# Editing a minibinder against ribosomal RNA small subunit methyltransferase G

The target is ribosomal RNA small subunit methyltransferase G from Spirochaetota, possibly a single domain of it.

Target sequence: MMDLKTGLEMLALESSGERILKLEKFIGEINLWNPRYGLIADGEDIVGRHVIDSLSGLELIRGLRPGRLADVGSGAGFPGIPLAIWMEDVEITLIERSGRRSGFLRNAVLTLGLDNVRVLEKPVEDADGGEGGFDVITFRAWSAVDDNLLDSLGAILAPGGTIAAYKGRRDIIESELKSVSRRLSSKEIRPLKTPGTGDERHMVMLRISD

Starting binder sequence: MNLEDKTLEELIDVYFAMLKEEEEELRSRKKNAELKERLRELRRRFSEAIAKGDDEEAKEVFKDYVEAMQEYLESL

Structure prediction before any mutation:
Amino acid sequence: MMDLKTGLEMLALESSGERILKLEKFIGEINLWNPRYGLIADGEDIVGRHVIDSLSGLELIRGLRPGRLADVGSGAGFPGIPLAIWMEDVEITLIERSGRRSGFLRNAVLTLGLDNVRVLEKPVEDADGGEGGFDVITFRAWSAVDDNLLDSLGAILAPGGTIAAYKGRRDIIESELKSVSRRLSSKEIRPLKTPGTGDERHMVMLRISD
Amino acid sequence: MNLEDKTLEELIDVYFAMLKEEEEELRSRKKNAELKERLRELRRRFSEAIAKGDDEEAKEVFKDYVEAMQEYLESL
């Protein structure tokens, strides 16, 4: 089990103050609800595998300078809630189809006082991007990048917007992207620093043609 | 609001619906720090009651939550 302060320090992120207190509250809520809802796998290292993994993408996503960000299939709130804690000036929407998970997410957002976050209880294919769409769409632990995914995300993506996906092995990513290469105006595969794990992790940043 | 025969799962469903109402009401109107702190404490107690499987505490907290929200709405 990774220590939260240590993981934040290894990412060169603030490791004391209000932000770490919010992360601790968030982890506490996951622990209270997990026996009933199975938000994460039993015995899983919440800090190392979820919180720090989420924040490993922060620098890349912040560099895209989003005004509006959607976290699709947010689940227990990863990567969306850790990102929201660090990006207070970004409007973040957590898109989650499950009523039970959406209720948990609202409980977490309200408890942490995250005024820049809202929860949209819908499957992504039914989501409305609102006025202008989302500048960045994140997702993690989703199925392969394919035509259906690009159709759904493309419908809510802002013009010039970026899909920022948390993925694993580069060779698997490259195989997936071959099947949709004609639909992309750009693709970039960036390694993520994942302290305390031997897993290969990447941020895949995609822009859709049109 | 009739809570007498609700199972804990039914209570959670109603509680989550009330959280959705809280999000909509408080986000779109002026903030009330005292109310938000009270509601934050009630949510923490609810989460703890759920973790313990304590139906009676969960129902009591929910009644307090509804009462706090009603008092706020009546004060507008």
């Amino acid at each position: 089990m990774m220590d939260l302060k240590t993981g934040l320090e290894m990412l060169a992120l603030e490791s004391s103050g209000e932000r770490i207190l919010k992360l601790e509250k968030f982890i506490g809520e996951i622990n209270l609800w997990n026996p009933r809802y199975g938000l994460i796998a039993d015995g899983e290292d919440i800090v190392g595998r979820h919180v720090i993994d989420s924040l490993s993408g922060l620098e890349l996503i912040r560099g895209l300078r989003p005004g509006r960000l959607a976290d699709v299939g947010s689940g227990a709130g990863f990567p969306g809630i850790p990102l929201a804690i660090w990006m207070e000036d970004v409007e973040i929407t957590l898109i989650e189809r499950s009523g039970r998970r959406s209720g948990f997410l609202r409980n977490a957002v309200l408890t942490l006082g995250l005024d820049n976050v809202r929860v949209l209880e819908k499957p992504v294919e039914d989501a409305d991007g609102g006025e202008g769409g989302f500048d960045v769409i994140t997702f993690r632990a989703w199925s392969a990048v394919d035509d259906n995914l690009l159709d759904s995300l493309g419908a809510i993506l802002a013009p010039g917007g970026t899909i920022a996906a948390y993925k694993g092995r580069r060779d698997i990513i490259e195989s997936e992207l071959k099947s949709v290469s004609r639909r992309l105006s750009s693709k970039e595969i960036r390694p993520l620093k994942t302290p305390g794990t031997g897993d290969e992790r990447h941020m895949v940043m995609l822009r859709i043609s049109d | 609001m009739n809570l007498e025969d609700k199972t804990l799962e039914e209570l959670i469903d109603v509680y989550f619906a009330m959280l959705k109402e809280e999000e909509e009401e408080l986000r779109s109107r002026k903030k009330n720090a005292e109310l938000k702190e009270r509601l934050r404490e009630l949510r923490r107690r609810f989460s703890e009651a759920i973790a313990k499987g304590d139906d009676e505490e969960a129902k009591e907290v929910f009644k307090d939550y509804v009462e706090a929200m009603q008092e706020y709405l009546e004060s507008l």

All structures and binding effects here are computed predictions, not measurements.

## Design 1: F46L

Q: Does F46L, in the binder's second helix, favour or disfavour binding?

A: It is predicted to disfavour binding. Binder Phe46 rests against target Trp33, whereas the leucine version yields no reliable pose. The smaller, non-aromatic side chain may fit the tryptophan ring less well. The starting sequence remains the working design, the best so far.

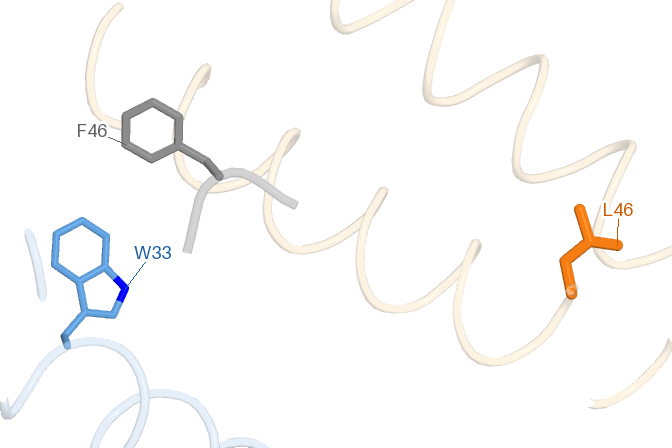
F46L laid onto the earlier design's pose beside target Trp33, with the old side chain gray, the new one orange and target residues blue. Throughout, dashed lines are the polar contacts of just the one model drawn; some don't hold up in repeat predictions, and the text doesn't count them.

## Design 2: R27L

Q: Is R27L, in the loop after the binder's first helix, worth making?

A: Probably not; binding is predicted to fall. Binder Arg27 hydrogen-bonds to the backbone of target Asp115 and Val117. A leucine side chain cannot make such bonds, which may explain the loss, although this complex cannot be modelled with confidence. Arg27 stays.

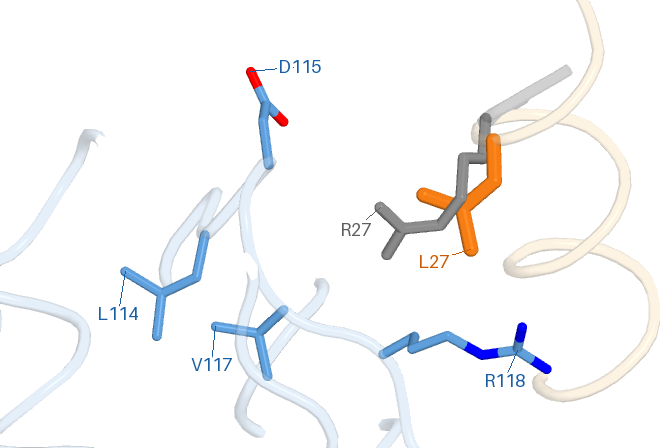
R27L with target Leu114, Asp115, Val117 and Arg118.

## Design 3: R27Q

Q: Does R27Q, at the same loop position, compromise binding?

A: Yes, predicted binding is compromised. In place of arginine's backbone hydrogen bonds, glutamine only grazes target Val117 and Arg118. Binder Arg43 and Ser47 also lose their respective bonds to target Thr111 and Glu29, and binder Phe46 leaves target Trp33. Polarity alone seems insufficient: both replacements lack the reach and charge of arginine, which is retained.

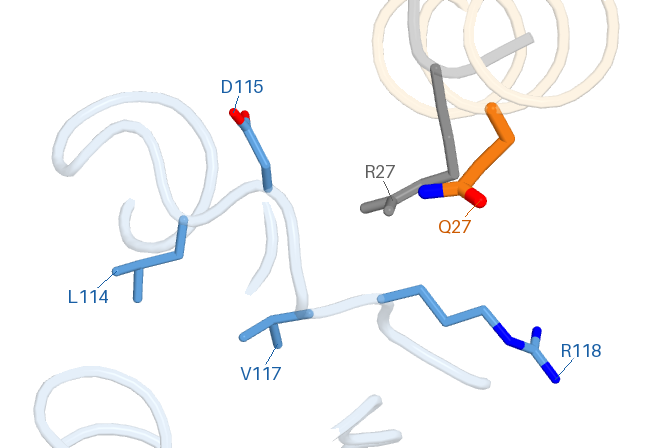
R27Q with target Leu114, Asp115, Val117 and Arg118.

## Design 4: L19Q

Q: Would you expect L19Q, in the first helix, to destabilise the complex?

A: Yes, the complex is predicted to be much less stable. Binder Leu19 lies against target Arg106, Asn107 and Leu110, while glutamine gives no dependable pose. Its amide is probably costly to bury where leucine supplies a nonpolar surface. The edit is dropped.

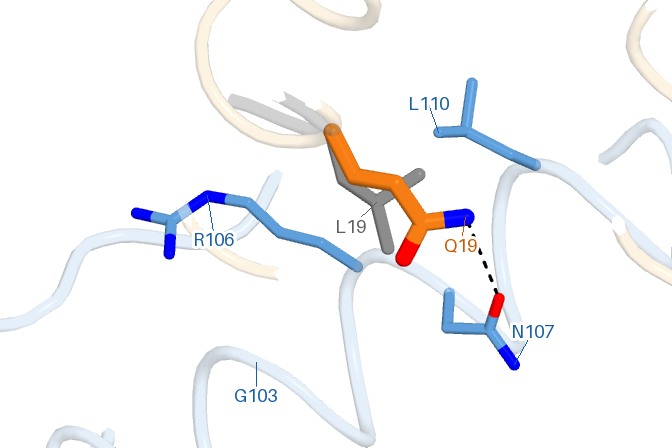
L19Q with target Gly103, Arg106, Asn107 and Leu110.

## Design 5: F16N

Q: Does F16N, in the first helix, undermine what the working design does well?

A: Yes, it severely undermines predicted binding. Binder Phe16 nestles among target Trp33, Tyr37, Arg100 and Gly103. With asparagine, the binder's placement is uncertain. A small polar group presumably cannot fill this partly aromatic site as a ring does, so Phe16 stays.

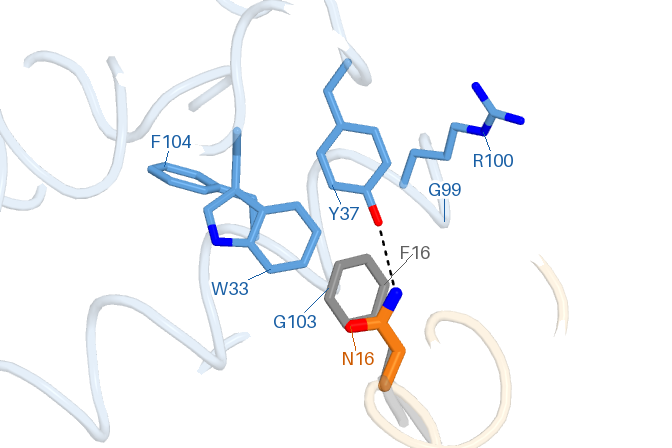
F16N with target Trp33, Tyr37, Gly99, Arg100, Gly103 and Phe104.

## Design 6: E9D

Q: How does predicted affinity change with E9D, early in the first helix?

A: It holds roughly steady. Binder Glu9 forms salt bridges with target Arg36 and Arg100, and the shorter aspartate keeps only the bridge to Arg36. The link to Arg100 seems dispensable, perhaps because binder Asp13 also pairs with it. The working design keeps Glu9.

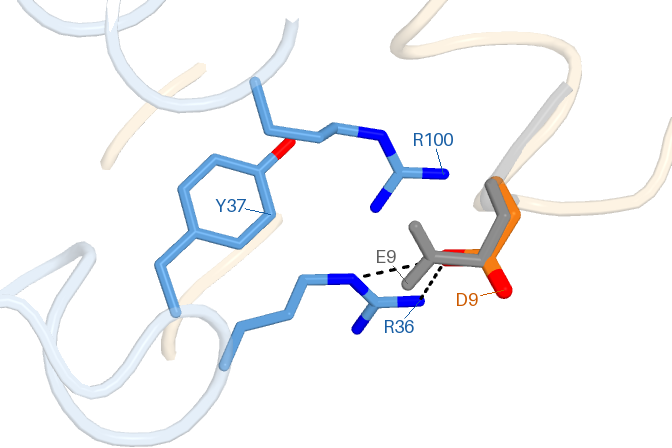
E9D with target Arg36, Tyr37 and Arg100.

## Design 7: L26I

Q: Does L26I, at the end of the first helix, favour or disfavour binding?

A: It favours binding in the prediction. Neither leucine nor isoleucine makes lasting contact with the target, so contacts do not explain the gain. Isoleucine branches closer to the backbone and might adjust the neighbouring binder loop. L26I joins the working design.

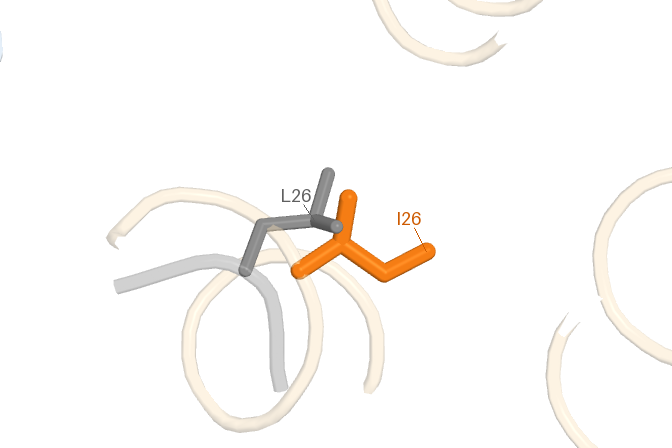
L26I, with no target residue near enough to draw.

## Design 8: L39W

Q: What about L39W, in the second helix: is it worth making?

A: Probably not; binding is predicted to fall sharply. Neither side chain steadily touches the target. Binder Glu22 loses its contact with target Leu110, although binder Tyr15 gains a hydrogen bond to target Asn107 and binder Leu19 gains contact with target Arg106. The bulky tryptophan may disturb the binder's own packing. Leu39 stays.

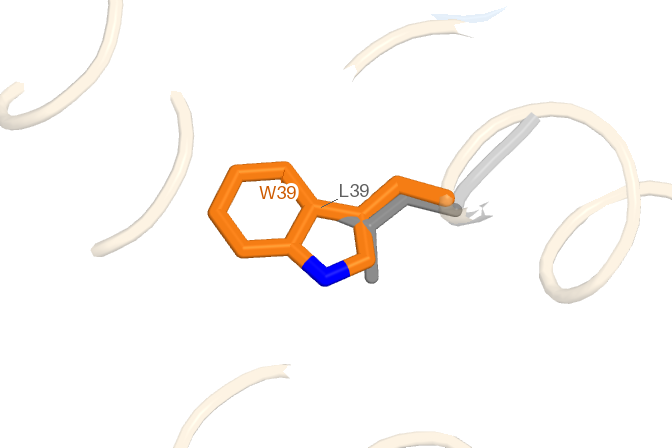
L39W, with no target residue near enough to draw.

## Design 9: E25R

Q: Does E25R, late in the first helix, compromise binding?

A: It doesn't; it greatly strengthens predicted binding. Neither residue holds a contact with the target, but nearby binder Arg27 gains a hydrogen bond to the backbone of target Leu114, while binder Ile50 loses contact with target Arg36. Reversing the charge may help position the loop indirectly. E25R is carried forward with L26I.

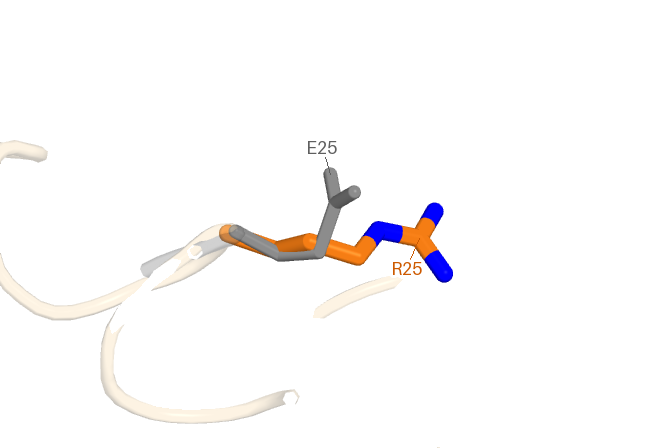
E25R, with no target residue near enough to draw.

## Design 10: R44T

Q: Would you expect R44T, in the second helix, to destabilise the complex?

A: No, the modelled complex is stabilised. Binder Arg44 has no consistent partner on the target, whereas threonine hydrogen-bonds to target Lys25. A short, neutral side chain with a hydroxyl plausibly suits that lysine better than another positive charge does. R44T joins the working design.

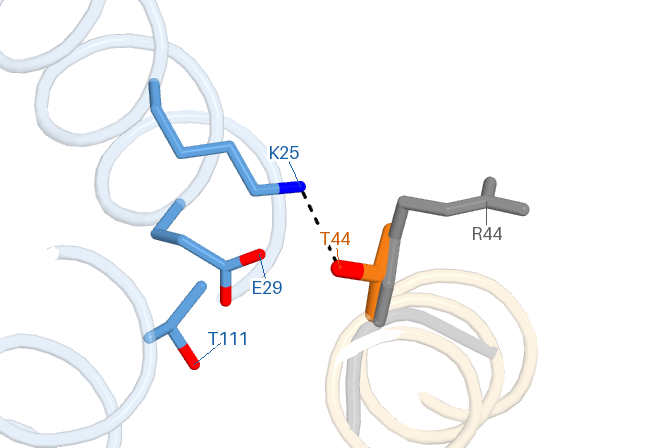
R44T with target Lys25, Glu29 and Thr111.

## Design 11: R43A

Q: Does R43A, in the second helix, undermine the working design?

A: No, predicted binding roughly keeps pace. Binder Arg43 leans on target Leu110 and hydrogen-bonds to its backbone and to target Thr111. Alanine keeps only the packing.

Elsewhere, binder Tyr15 gains packing and a hydrogen bond with target Asn107, and binder Leu19 trades target Leu110 for Arg106. Binder Phe16 loses contact with target Arg100, and binder Lys20 no longer sits near the like charge of target Arg106. These shifts may offset the missing bonds. The edit is not adopted.

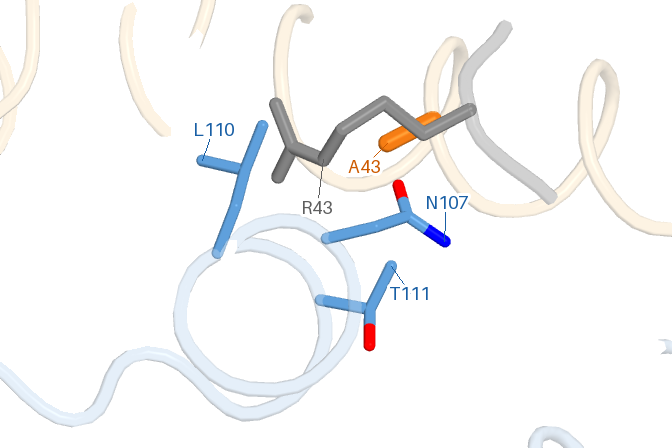
R43A with target Asn107, Leu110 and Thr111.

## Design 12: I50V

Q: What happens to predicted affinity with I50V, late in the second helix?

A: It stays about level. In the current working design, binder Ile50 touches both Trp33 and Arg36 of the target, and valine does too, so a slightly smaller nonpolar group appears sufficient. Binder Tyr15 and Ser47 gain hydrogen bonds to target Asn107, while Ser47 loses contact with target Leu32. Ile50 is retained.

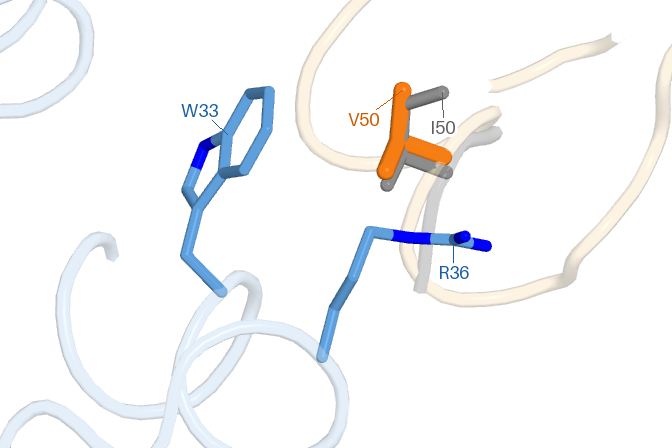
I50V with target Trp33 and Arg36.

## Design 13: I50K

Q: Does I50K, at the same position, favour or disfavour binding?

A: It is predicted to disfavour binding strongly. Lysine gives up isoleucine's contacts with target Trp33 and Arg36. Binder Leu8, Phe16 and Arg43 also lose interactions with target Arg36, Arg100 and Thr111, respectively, though binder Asp13 gains a salt bridge to target Arg36 and binder Phe16 meets target Phe104.

Since valine is tolerated, the likely problem is a long, positively charged side chain at a nonpolar contact beside an arginine. The edit is dropped.

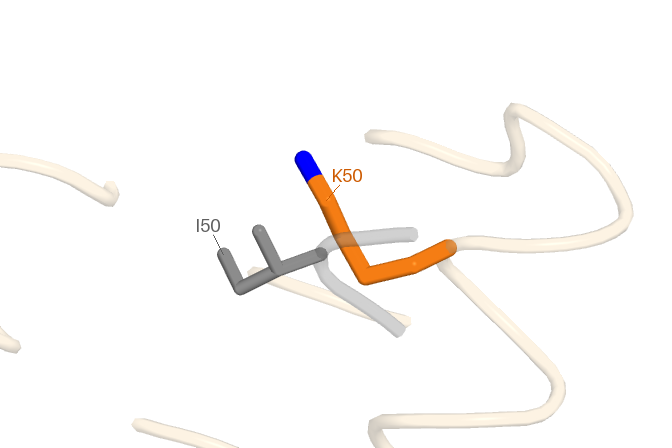
I50K, with the old binder laid onto the new pose and no target residue near enough to draw.

## Design 14: R40Q

Q: Is R40Q, in the second helix, worthwhile?

A: Probably not; binding is expected to weaken. Binder Arg40 rests on target Thr111, close to the like charge of target Lys25. Glutamine removes that charge pairing, keeps the packing and adds a hydrogen bond to the Thr111 backbone. These seemingly helpful changes do not explain the decline. Arg40 stays.

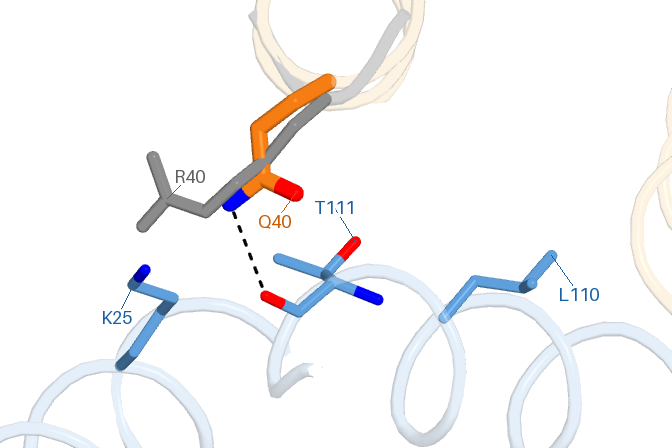
R40Q with target Lys25, Leu110 and Thr111.

## Design 15: L39W

Q: Does L39W compromise binding now that the working design includes E25R and R44T?

A: Yes, predicted binding again suffers badly. Binder position 39 still has no steady target contact with either side chain. Binder Tyr15 and Ser47 gain hydrogen bonds to target Asn107, binder Leu19 meets target Arg106, and binder Arg40 is no longer close to target Lys25. None of this accounts for the loss, which may reflect crowding within the binder. Leu39 stays.

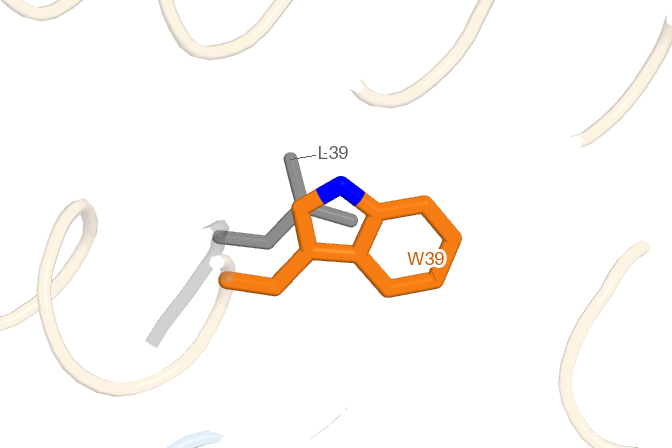
L39W, with no target residue near enough to draw.

## Design 16: Y65F

Q: Would you expect Y65F, in the third helix, to destabilise the complex?

A: Yes, a large loss of stability is predicted. Binder Tyr65 makes no sustained contact with the target, yet removing its hydroxyl leaves no trustworthy pose. Interface contacts offer no explanation, though the hydroxyl might support the binder's fold. Tyr65 is kept.

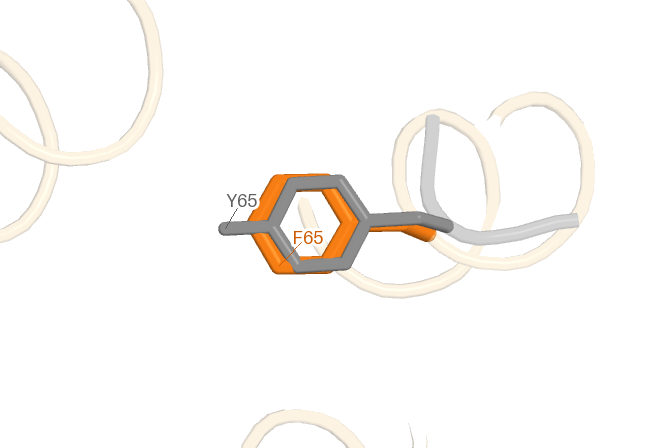
Y65F, with no target residue near enough to draw.

## The final design and what the target wants

The best design overall carries E25R/L26I/R44T. It is predicted to bind far better than the starting sequence, and its interface is modelled with confidence.

Final binder sequence: MNLEDKTLEELIDVYFAMLKEEEERIRSRKKNAELKERLRELRTRFSEAIAKGDDEEAKEVFKDYVEAMQEYLESL

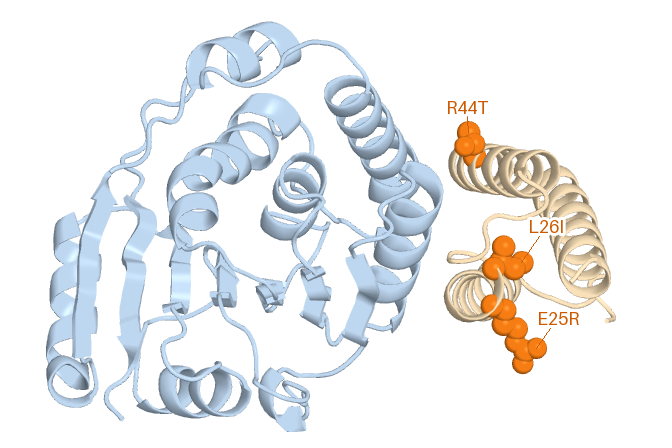
The whole final complex, with the target pale blue, the binder pale orange and the E25R/L26I/R44T side chains as orange spheres.

The predictions favour a nonpolar centre on the binder. Aromatic Phe16 and Phe46 meet target Trp33, Leu19 covers target Asn107 and Leu110, and isoleucine or valine at position 50 lies against target Trp33 and Arg36.

Around that centre, they favour binder Arg27 for reaching the target backbone at Leu114 and Val117, and binder Thr44 for bonding to target Lys25. Binder Asp13 and Glu23 pair with target Arg100 and Arg106, respectively, though neither is tested by an edit. Binder position 9 tolerates aspartate and position 43 tolerates alanine, while position 40 does better with arginine than glutamine.

Binder residues without steady target contacts matter too: the predictions prefer Arg25, Ile26, Leu39 and Tyr65. They weigh most heavily against polar amides at positions 16 and 19, lysine at 50, tryptophan at 39 and loss of the hydroxyl at 65.